Q: The target is the nematode myosin-2 essential light chain, with this sequence: MEEQLAECREVFAYFDGKGDERISVQQVGDVLRALGQNPTEAEISRCCANFDKEARLTFEDFVPIFQTVSKVRGKHTPEEFVEGLAHFDKEGNGLINVAELRHLLTTLGERLTDEEVDQLLAGHNDSRGNINISDFIRTVMNS

The starting design is a minibinder: MTKEDYLEIARSKFRQAPNDGKIYILASVLVIAYVGMGVFSPEEAQREVRRVAEEVLEERRRR

Predicted complex (target, then binder):
Amino acid sequence: MEEQLAECREVFAYFDGKGDERISVQQVGDVLRALGQNPTEAEISRCCANFDKEARLTFEDFVPIFQTVSKVRGKHTPEEFVEGLAHFDKEGNGLINVAELRHLLTTLGERLTDEEVDQLLAGHNDSRGNINISDFIRTVMNS
Amino acid sequence: MTKEDYLEIARSKFRQAPNDGKIYILASVLVIAYVGMGVFSPEEAQREVRRVAEEVLEERRRR
């Protein structure tokens, strides 16, 4: 969070062409894109609806906009992906059978080789042949 | 959330991946998850997630 805000301030300062510690409303999209976001024009307009088209925004004005866009785009929680896999959890206990997951990976996915699947599943398999969905998603999405 | 929103999430994850192999892993897992969520049919998920993955792989080859 604090590291992200430091980067946010640096990028904001780069777009401050007048040196008055402000950016124009028109620059908000460009600043967000420089910070790795990909907002739609509708999202930008919605976030900027309270500002006059001629307004210049301070960093304090910009931060809530960035946080809102970041939550939608860059902070989609693993819970959504866990819920997706949970539809294959026949017992509803947060576990998926290794054979079932292997089948899904080889039929619905990019057709990973057996070796690639073995490496992916390694270390997640318990003694009963099941994988914890939350742990698996966390590892795949964060590594 | 729309299908386009989910595809942009996938694109972001692929762009952040450390190598091409991770992109294939992410694509496979995301197809499964998106089908499970009921947002995409299996054919749609495979087609659309693969397309986005290929776009990102092409971007990386041009750098």
């Amino acid at each position: 969070m604090e590291e992200q805000l430091a980067e946010c301030r640096e990028v904001f300062a780069y777009f401050d062409g007048k040196g008055d510690e402000r950016i124009s409303v028109q620059q908000v999209g460009d600043v967000l894109r420089a910070l790795g976001q990909n907002p739609t024009e509708a999202e930008i307009s919605r976030c900027c609806a309270n500002f006059d088209k001629e307004a210049r925004l301070t960093f304090e004005d910009f931060v809530p906009i960035f946080q809102t866009v970041s939550k939608v785009r860059g902070k989609h929680t693993p819970e959504e992906f866990v819920e997706g896999l949970a539809h294959f959890d026949k017992e509803g206990n947060g576990l998926i059978n290794v054979a079932e997951l292997r089948h899904l990976l080889t039929t619905l996915g990019e057709r990973l080789t057996d070796e690639e699947v073995d490496q992916l599943l390694a270390g997640h398999n318990d003694s009963r042949g099941n994988i914890n969905i939350s742990d698996f998603i966390r590892t795949v999405m964060n590594s | 959330m729309t299908k386009e929103d989910y595809l942009e999430i996938a694109r972001s994850k692929f762009r952040q991946a450390p190598n091409d192999g991770k992109i294939y892993i992410l694509a496979s897992v995301l197809v499964i998850a998106y089908v499970g969520m009921g947002v995409f049919s299996p054919e749609e998920a495979q087609r659309e997630v693969r397309r986005v993955a290929e776009e990102v792989l092409e971007e990386r080859r041009r750098r």

A: The structures and binding changes here are computed rather than measured, and reflect how a model judges each variant's interface.

Q: What is L26I+G36A in the binder predicted to do to the interaction?

A: It loosens the predicted interaction, so the starting design remains the baseline. Both positions lie in the binder's second helix, where L26 rests against the target's V140 and M141, and the backbone of G36 hydrogen-bonds to the target's H87. The variant cannot be placed on the target with confidence, so there are no new contacts to interpret, and neither change can be singled out.

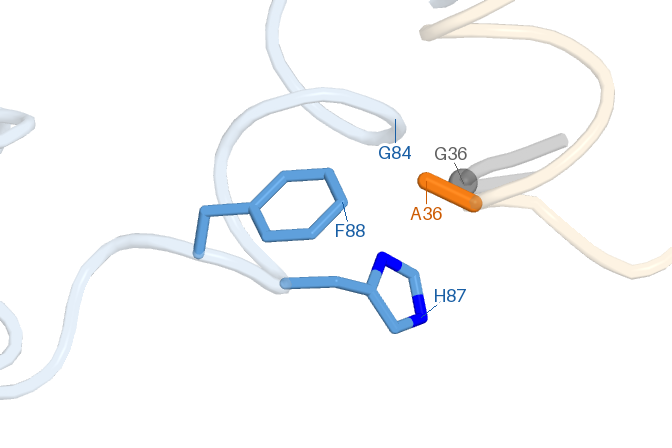
G36A near the target's G84, H87 and F88, with the old side chain gray, the new one orange and target residues blue. Only one of the repeated predictions is pictured each time, with dashes for its possible hydrogen bonds; a bond that most other predictions lack is treated as absent in the text.

Q: Is the interaction likely to be reinforced by L26I+L30A?

A: Yes, it is likely reinforced, and this becomes the baseline. Binder residue 26 keeps the target's M141 and trades V140 for F81. One turn along, L30 touched both F81 and M141, while alanine touches only F81. The binder's M37 also moves from the target's E80 and F81 to E83 and G84. A smaller residue 30 may let the helix settle around the aromatic ring, though the two changes share the credit.

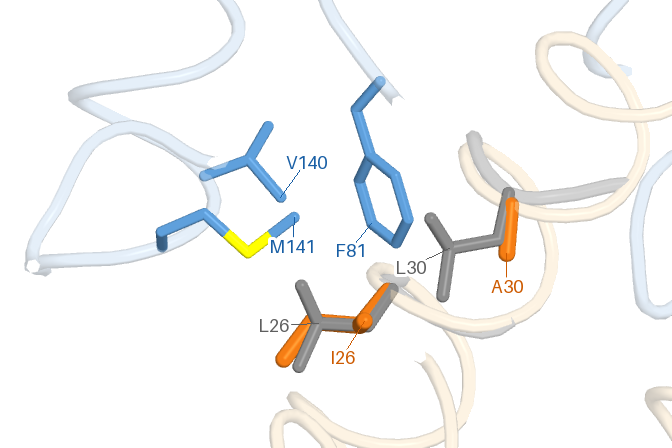
L26I+L30A beside the target's F81, V140 and M141, with the old binder laid onto the new pose.

Q: Does K13A+Q46E make the modelled association less stable?

A: No, it becomes more stable in the model, and both changes are kept. In the first helix, lysine 13 only grazed the target's P78 and F81, whereas alanine nestles against F81 and M141, a nonpolar patch that plausibly suits it better. In the third helix, Q46 hydrogen-bonded to the backbone of the target's T107 and L108. Glutamate bonds to the backbone of G109 instead and forms a salt bridge with R111. The pose shifts too, and either change could be responsible.

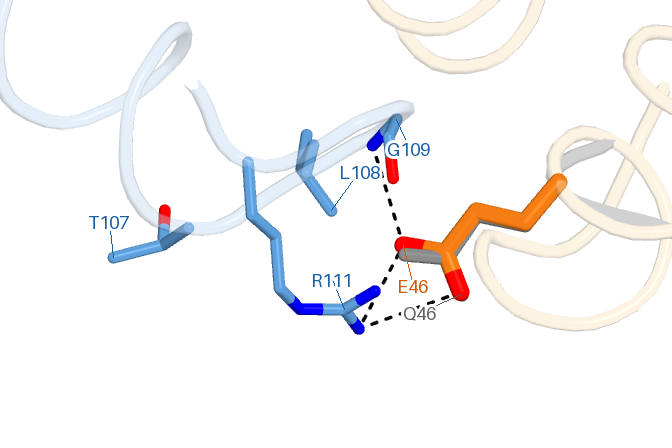
Q46E with the target's T107, L108, G109 and R111, the old binder overlaid on the new pose.

Q: Is A33P expected to hurt or help binding?

A: It is expected to hurt badly, and it is dropped. The binder's A33 sits within the second helix, against the target's F81 and G84. With proline there, no reliable pose emerges. Proline lacks the amide hydrogen that a helix needs for its backbone bonds, so it probably distorts the segment carrying most of the interface.

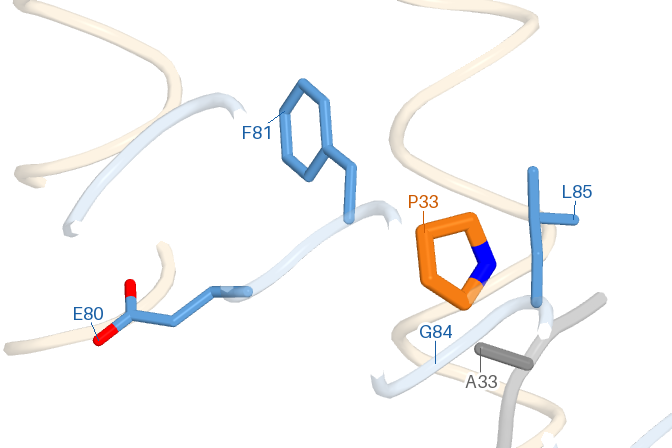
A33P among the target's E80, F81, G84 and L85.

Q: How does predicted affinity change with F14T?

A: Predicted affinity falls, so F14 stays. Neither side chain at this first-helix position makes lasting contact with the target. Yet the pose moves: the binder's Y6 and I9 leave the target's E80, I26 leaves F81, and E46 comes near the like-charged E110. The phenylalanine may support the binder's own fold, which would explain these distant effects.

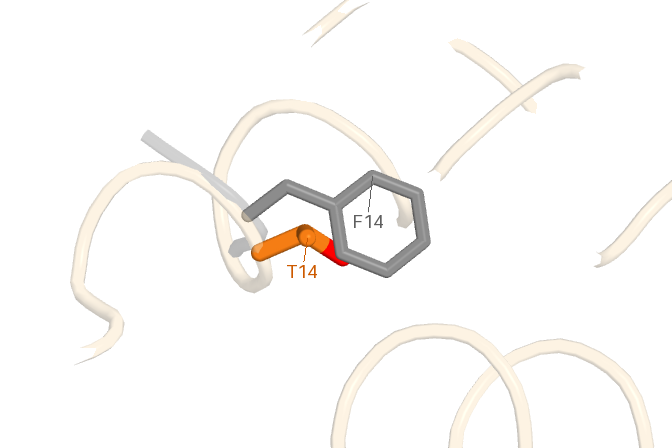
F14T, with the old binder laid onto the new pose and no target residue near enough to draw.

Q: What would you expect S12A+F14A to do to binding strength, if anything?

A: Probably weaken it, and the baseline stands. Neither first-helix position holds on to the target before or after. The pose shifts again, separating the binder's Y6 from the target's E80, I26 from F81 and V31 from G109. This fits an indirect role for the large ring at 14, although S12A may contribute.

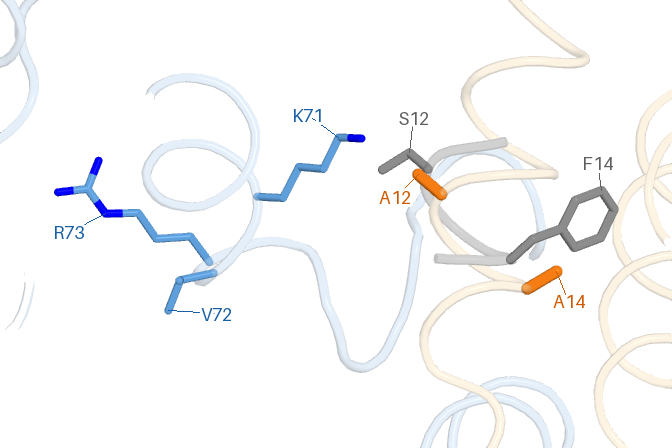
S12A+F14A, shown with the target's K71, V72 and R73.

Q: What does Y24R+G36A+M37G do to the modelled interaction?

A: Nothing notable; the modelled interaction holds, and the baseline is unchanged. All three lie in the second helix. Arginine 24 keeps tyrosine's contact with the target's E110 and adds a salt bridge to E116. Alanine 36 presses against the target's H87 and F88, which glycine only brushed. Removing the methionine at 37 gives up contact with the target's E83 and G84. Gains and losses may cancel, or each may matter little.

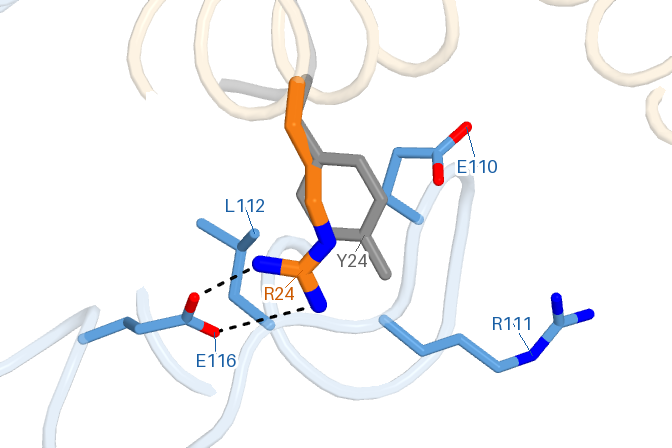
Y24R near the target's E110, R111, L112 and E116.

Q: Is R63Q likely to reinforce the interaction?

A: Yes, the prediction is a reinforced interaction, and R63Q joins the baseline. This is the binder's last residue, outside the helices, and neither arginine nor glutamine has a stable contact with the target. The change removes a positive charge from an arginine-rich tail, but the contacts do not explain the gain.

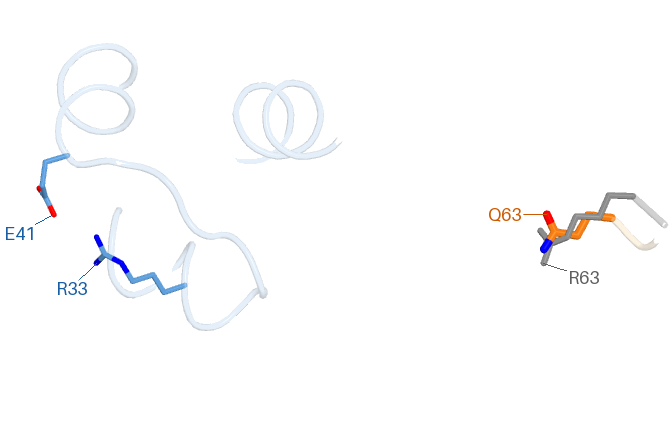
R63Q, shown with the target's R33 and E41.

Q: Does Y24R alone make the predicted association less stable?

A: No, predicted stability is about the same, and tyrosine stays. Arginine still lies against the target's E110 and now forms salt bridges with both E110 and E116, while the binder's I25 picks up the target's V140. The charges are complementary, but water competes for such groups, which may be why pairing them brings no clear benefit.

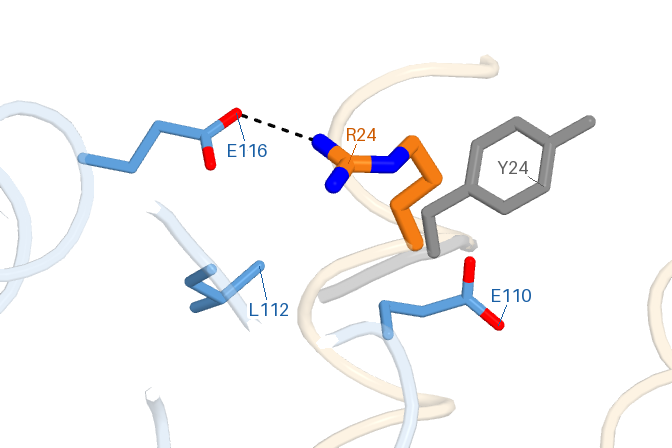
Y24R beside the target's E110, L112 and E116.

Q: Should I9E+M37N hurt or help binding?

A: It hurts predicted binding, so neither change is kept. The binder's I9, in the first helix, leaned on the target's E80. Glutamate there hydrogen-bonds to the target's H76 but puts a negative charge close to E80. Asparagine 37 exchanges methionine's contact with the target's E83 and G84 for a hydrogen bond to the E80 backbone. Repulsion and lost packing may outweigh the new bonds, though the cost cannot be divided between the changes.

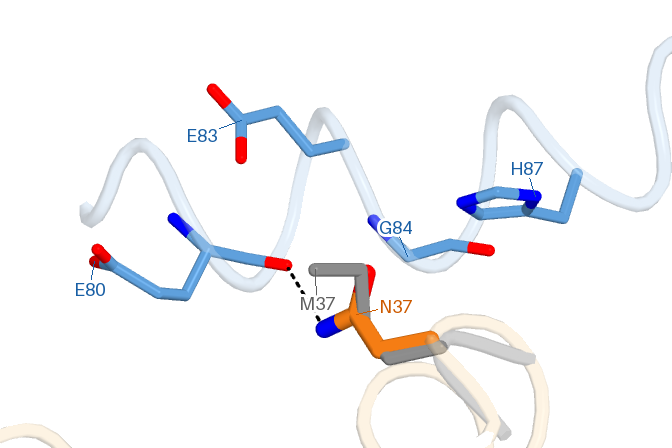
M37N near the target's E80, E83, G84 and H87.

Q: Describe the change in predicted affinity from K22R+S28T+G36A.

A: Predicted affinity rises, and all three second-helix changes enter the baseline. Lysine 22 hydrogen-bonded to the target's S143 and V140 backbone; arginine bonds to the backbones of both T139 and V140. Threonine 28 preserves serine's bond to the target's E110 backbone and, with its extra methyl group, also touches L105 and G109. Alanine 36 replaces a backbone bond to the target's H87 with packing against H87 and F88. The binder's I25 and I26 also gain the target's V140.

These modest additions seem to fill out the interface, but none is tested alone. G36A has now appeared in worse, neutral and better variants, so its own effect remains unclear.

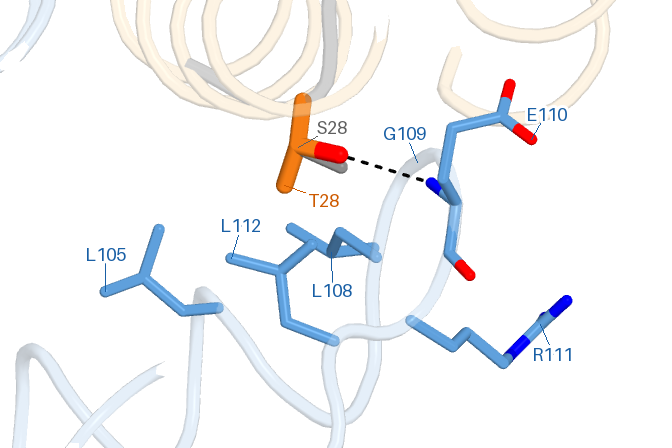
S28T among the target's L105, L108 and G109 to L112, with the old binder laid onto the new pose.

Q: What would you expect from Y24R+A53M+R62N for binding strength?

A: Probably no real change, and the baseline stays. Arginine 24 touches the target's E110 as tyrosine did, this time without a salt bridge. In the third helix, methionine 53 reaches E110 where alanine made no regular contact, and position 62 stays clear of the target either way. A charged glutamate probably offers methionine little nonpolar surface to bury.

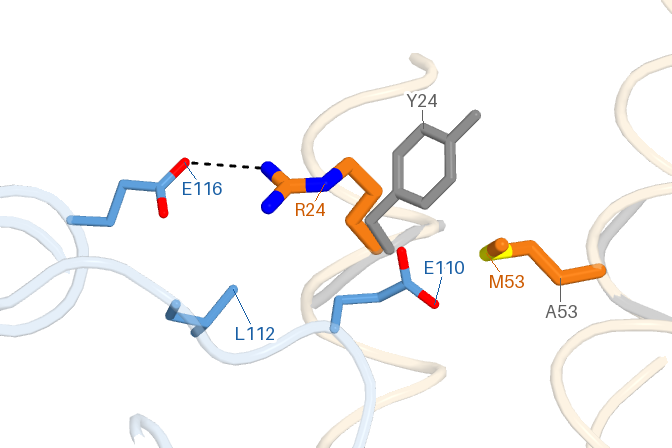
Y24R+A53M with the target's E110, L112 and E116.

Q: What is Y24R+A53M predicted to do to the interaction?

A: The predicted interaction holds, and the pair is not adopted. Methionine 53 again meets the target's E110, and arginine 24 now adds a salt bridge to it. The result is similar with or without R62N, and extra contact with this glutamate's side chain seems to count for little.

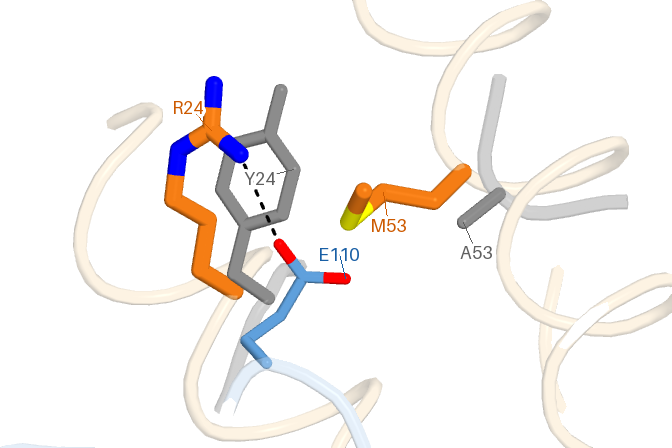
Y24R+A53M beside the target's E110.

Q: Is M37F likely to reinforce the interaction?

A: No, it is likely undermined, and severely, so methionine stays. Phenylalanine keeps the contacts with the target's E83 and G84 and adds E80 and H87. Meanwhile the binder's Y6 loses the target's E80, and its R50 comes close to the target's R111, another positive charge. A rigid ring may fit this largely polar surface poorly and disturb contacts elsewhere. Touching more residues need not mean fitting better.

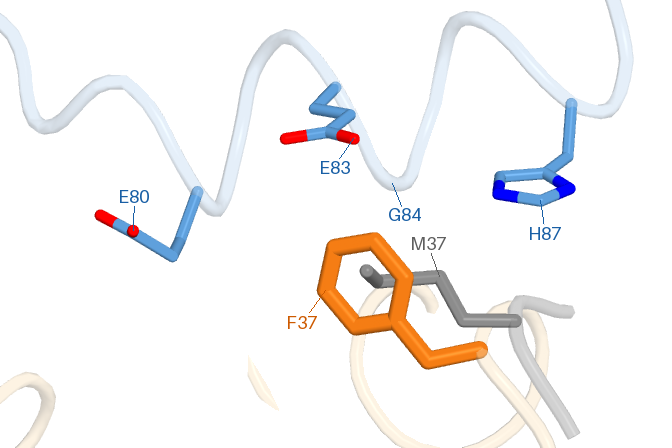
M37F among the target's E80, E83, G84 and H87.

Q: Does R15G+Q16I+R22M make the modelled association less stable?

A: Yes, it is modelled as less stable, and the baseline is retained. In the first helix, Q16 hydrogen-bonded to the backbone of the target's H76, while isoleucine merely lies against H76 and M141. Methionine 22 likewise touches the target's V140 and S143 but loses arginine's bonds to T139 and V140. Position 15 has no persistent target contact, though glycine can destabilize a helix. The binder's R50 again nears the target's R111. Lost hydrogen bonds are a plausible cause, but no change is isolated.

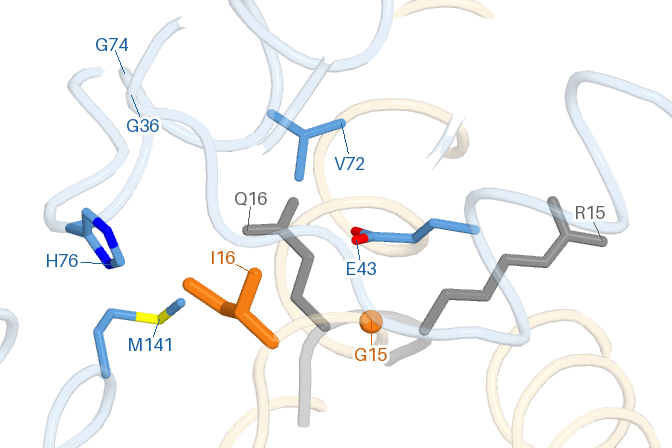
R15G+Q16I, shown with the target's G36, E43, V72, G74, H76 and M141.

Q: Is A30I predicted to hurt or help binding?

A: It is predicted to hurt a great deal, so alanine remains. Both side chains touch the target's F81, but with isoleucine the binder's I26 and V29 lose that ring. The binder's I9 gains it, and R22 bonds to the target's S143 backbone, evidently without compensating. Bulk at 30 probably holds the helix away from F81, consistent with the earlier gain when leucine gave way to alanine alongside L26I.

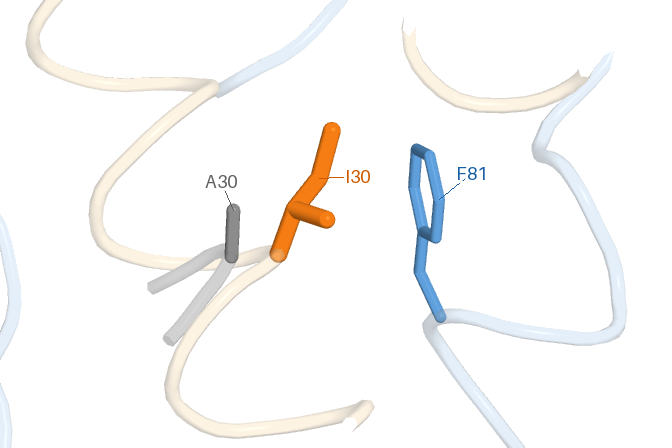
A30I against the target's F81.

Q: How does predicted affinity respond to I9W?

A: Predicted affinity falls sharply, and isoleucine is kept. Tryptophan rests on the target's E80 just as isoleucine does, with no new partner. Farther away, the binder's T28 loses the target's G109, and R50 approaches the target's R111. The large ring may nudge the binder out of its best fit, though the local contacts do not account for so large a drop.

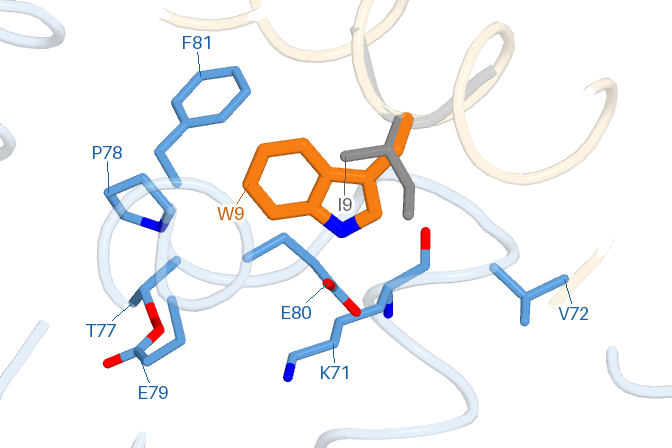
I9W near the target's K71, V72 and T77 to F81, with the old binder overlaid on the new pose.

Q: Which design is best overall?

A: The baseline carrying K13A+K22R+L26I+S28T+L30A+G36A+Q46E+R63Q. Its predicted binding is far better than the starting design's, and its interface is modelled with confidence. Its sequence is: MTKEDYLEIARSAFRQAPNDGRIYIIATVAVIAYVAMGVFSPEEAEREVRRVAEEVLEERRRQ

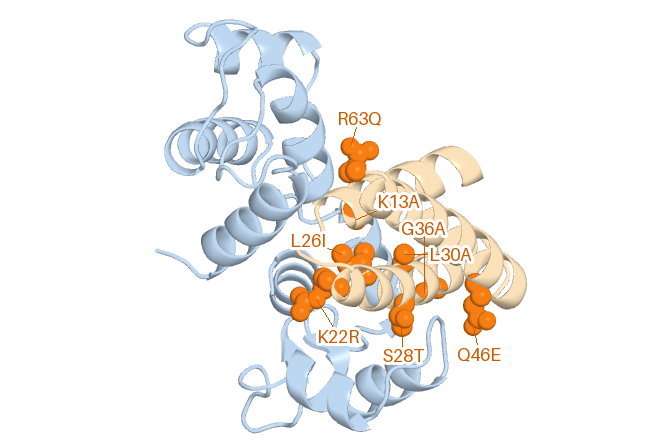
The whole final complex, with the target pale blue, the binder pale orange and the side chains that differ from the start as orange spheres.

Q: What does this target want from a binder?

A: The predictions favor an unbroken second helix with a nonpolar face. The binder's I25, I26 and V29 cover the target's V140 and nearby hydrophobic residues, while I32 sits among L85, F88, L104, L105 and L108. Around the target's F81, which the binder's Y34 also touches, they favor small side chains: alanine at 30 most clearly, and also at 13 and 33. Alanine 36 fits against the target's H87 and F88.

At the edges, the favored design uses polar groups to reach the target's backbone: Q16 to H76, R22 to T139 and V140, T28 to E110, and E46 to G109. The binder's E46 and R50 also pair with the target's R111 and E110. Several of these residues arrived together, so their individual worth is uncertain.

The predictions argue against proline at binder position 33, bulk at 30, large aromatics at 9 or 37, shrinking F14 and, less certainly, a negative charge facing the target's E80. Extra salt bridges from position 24 bring no clear predicted gain.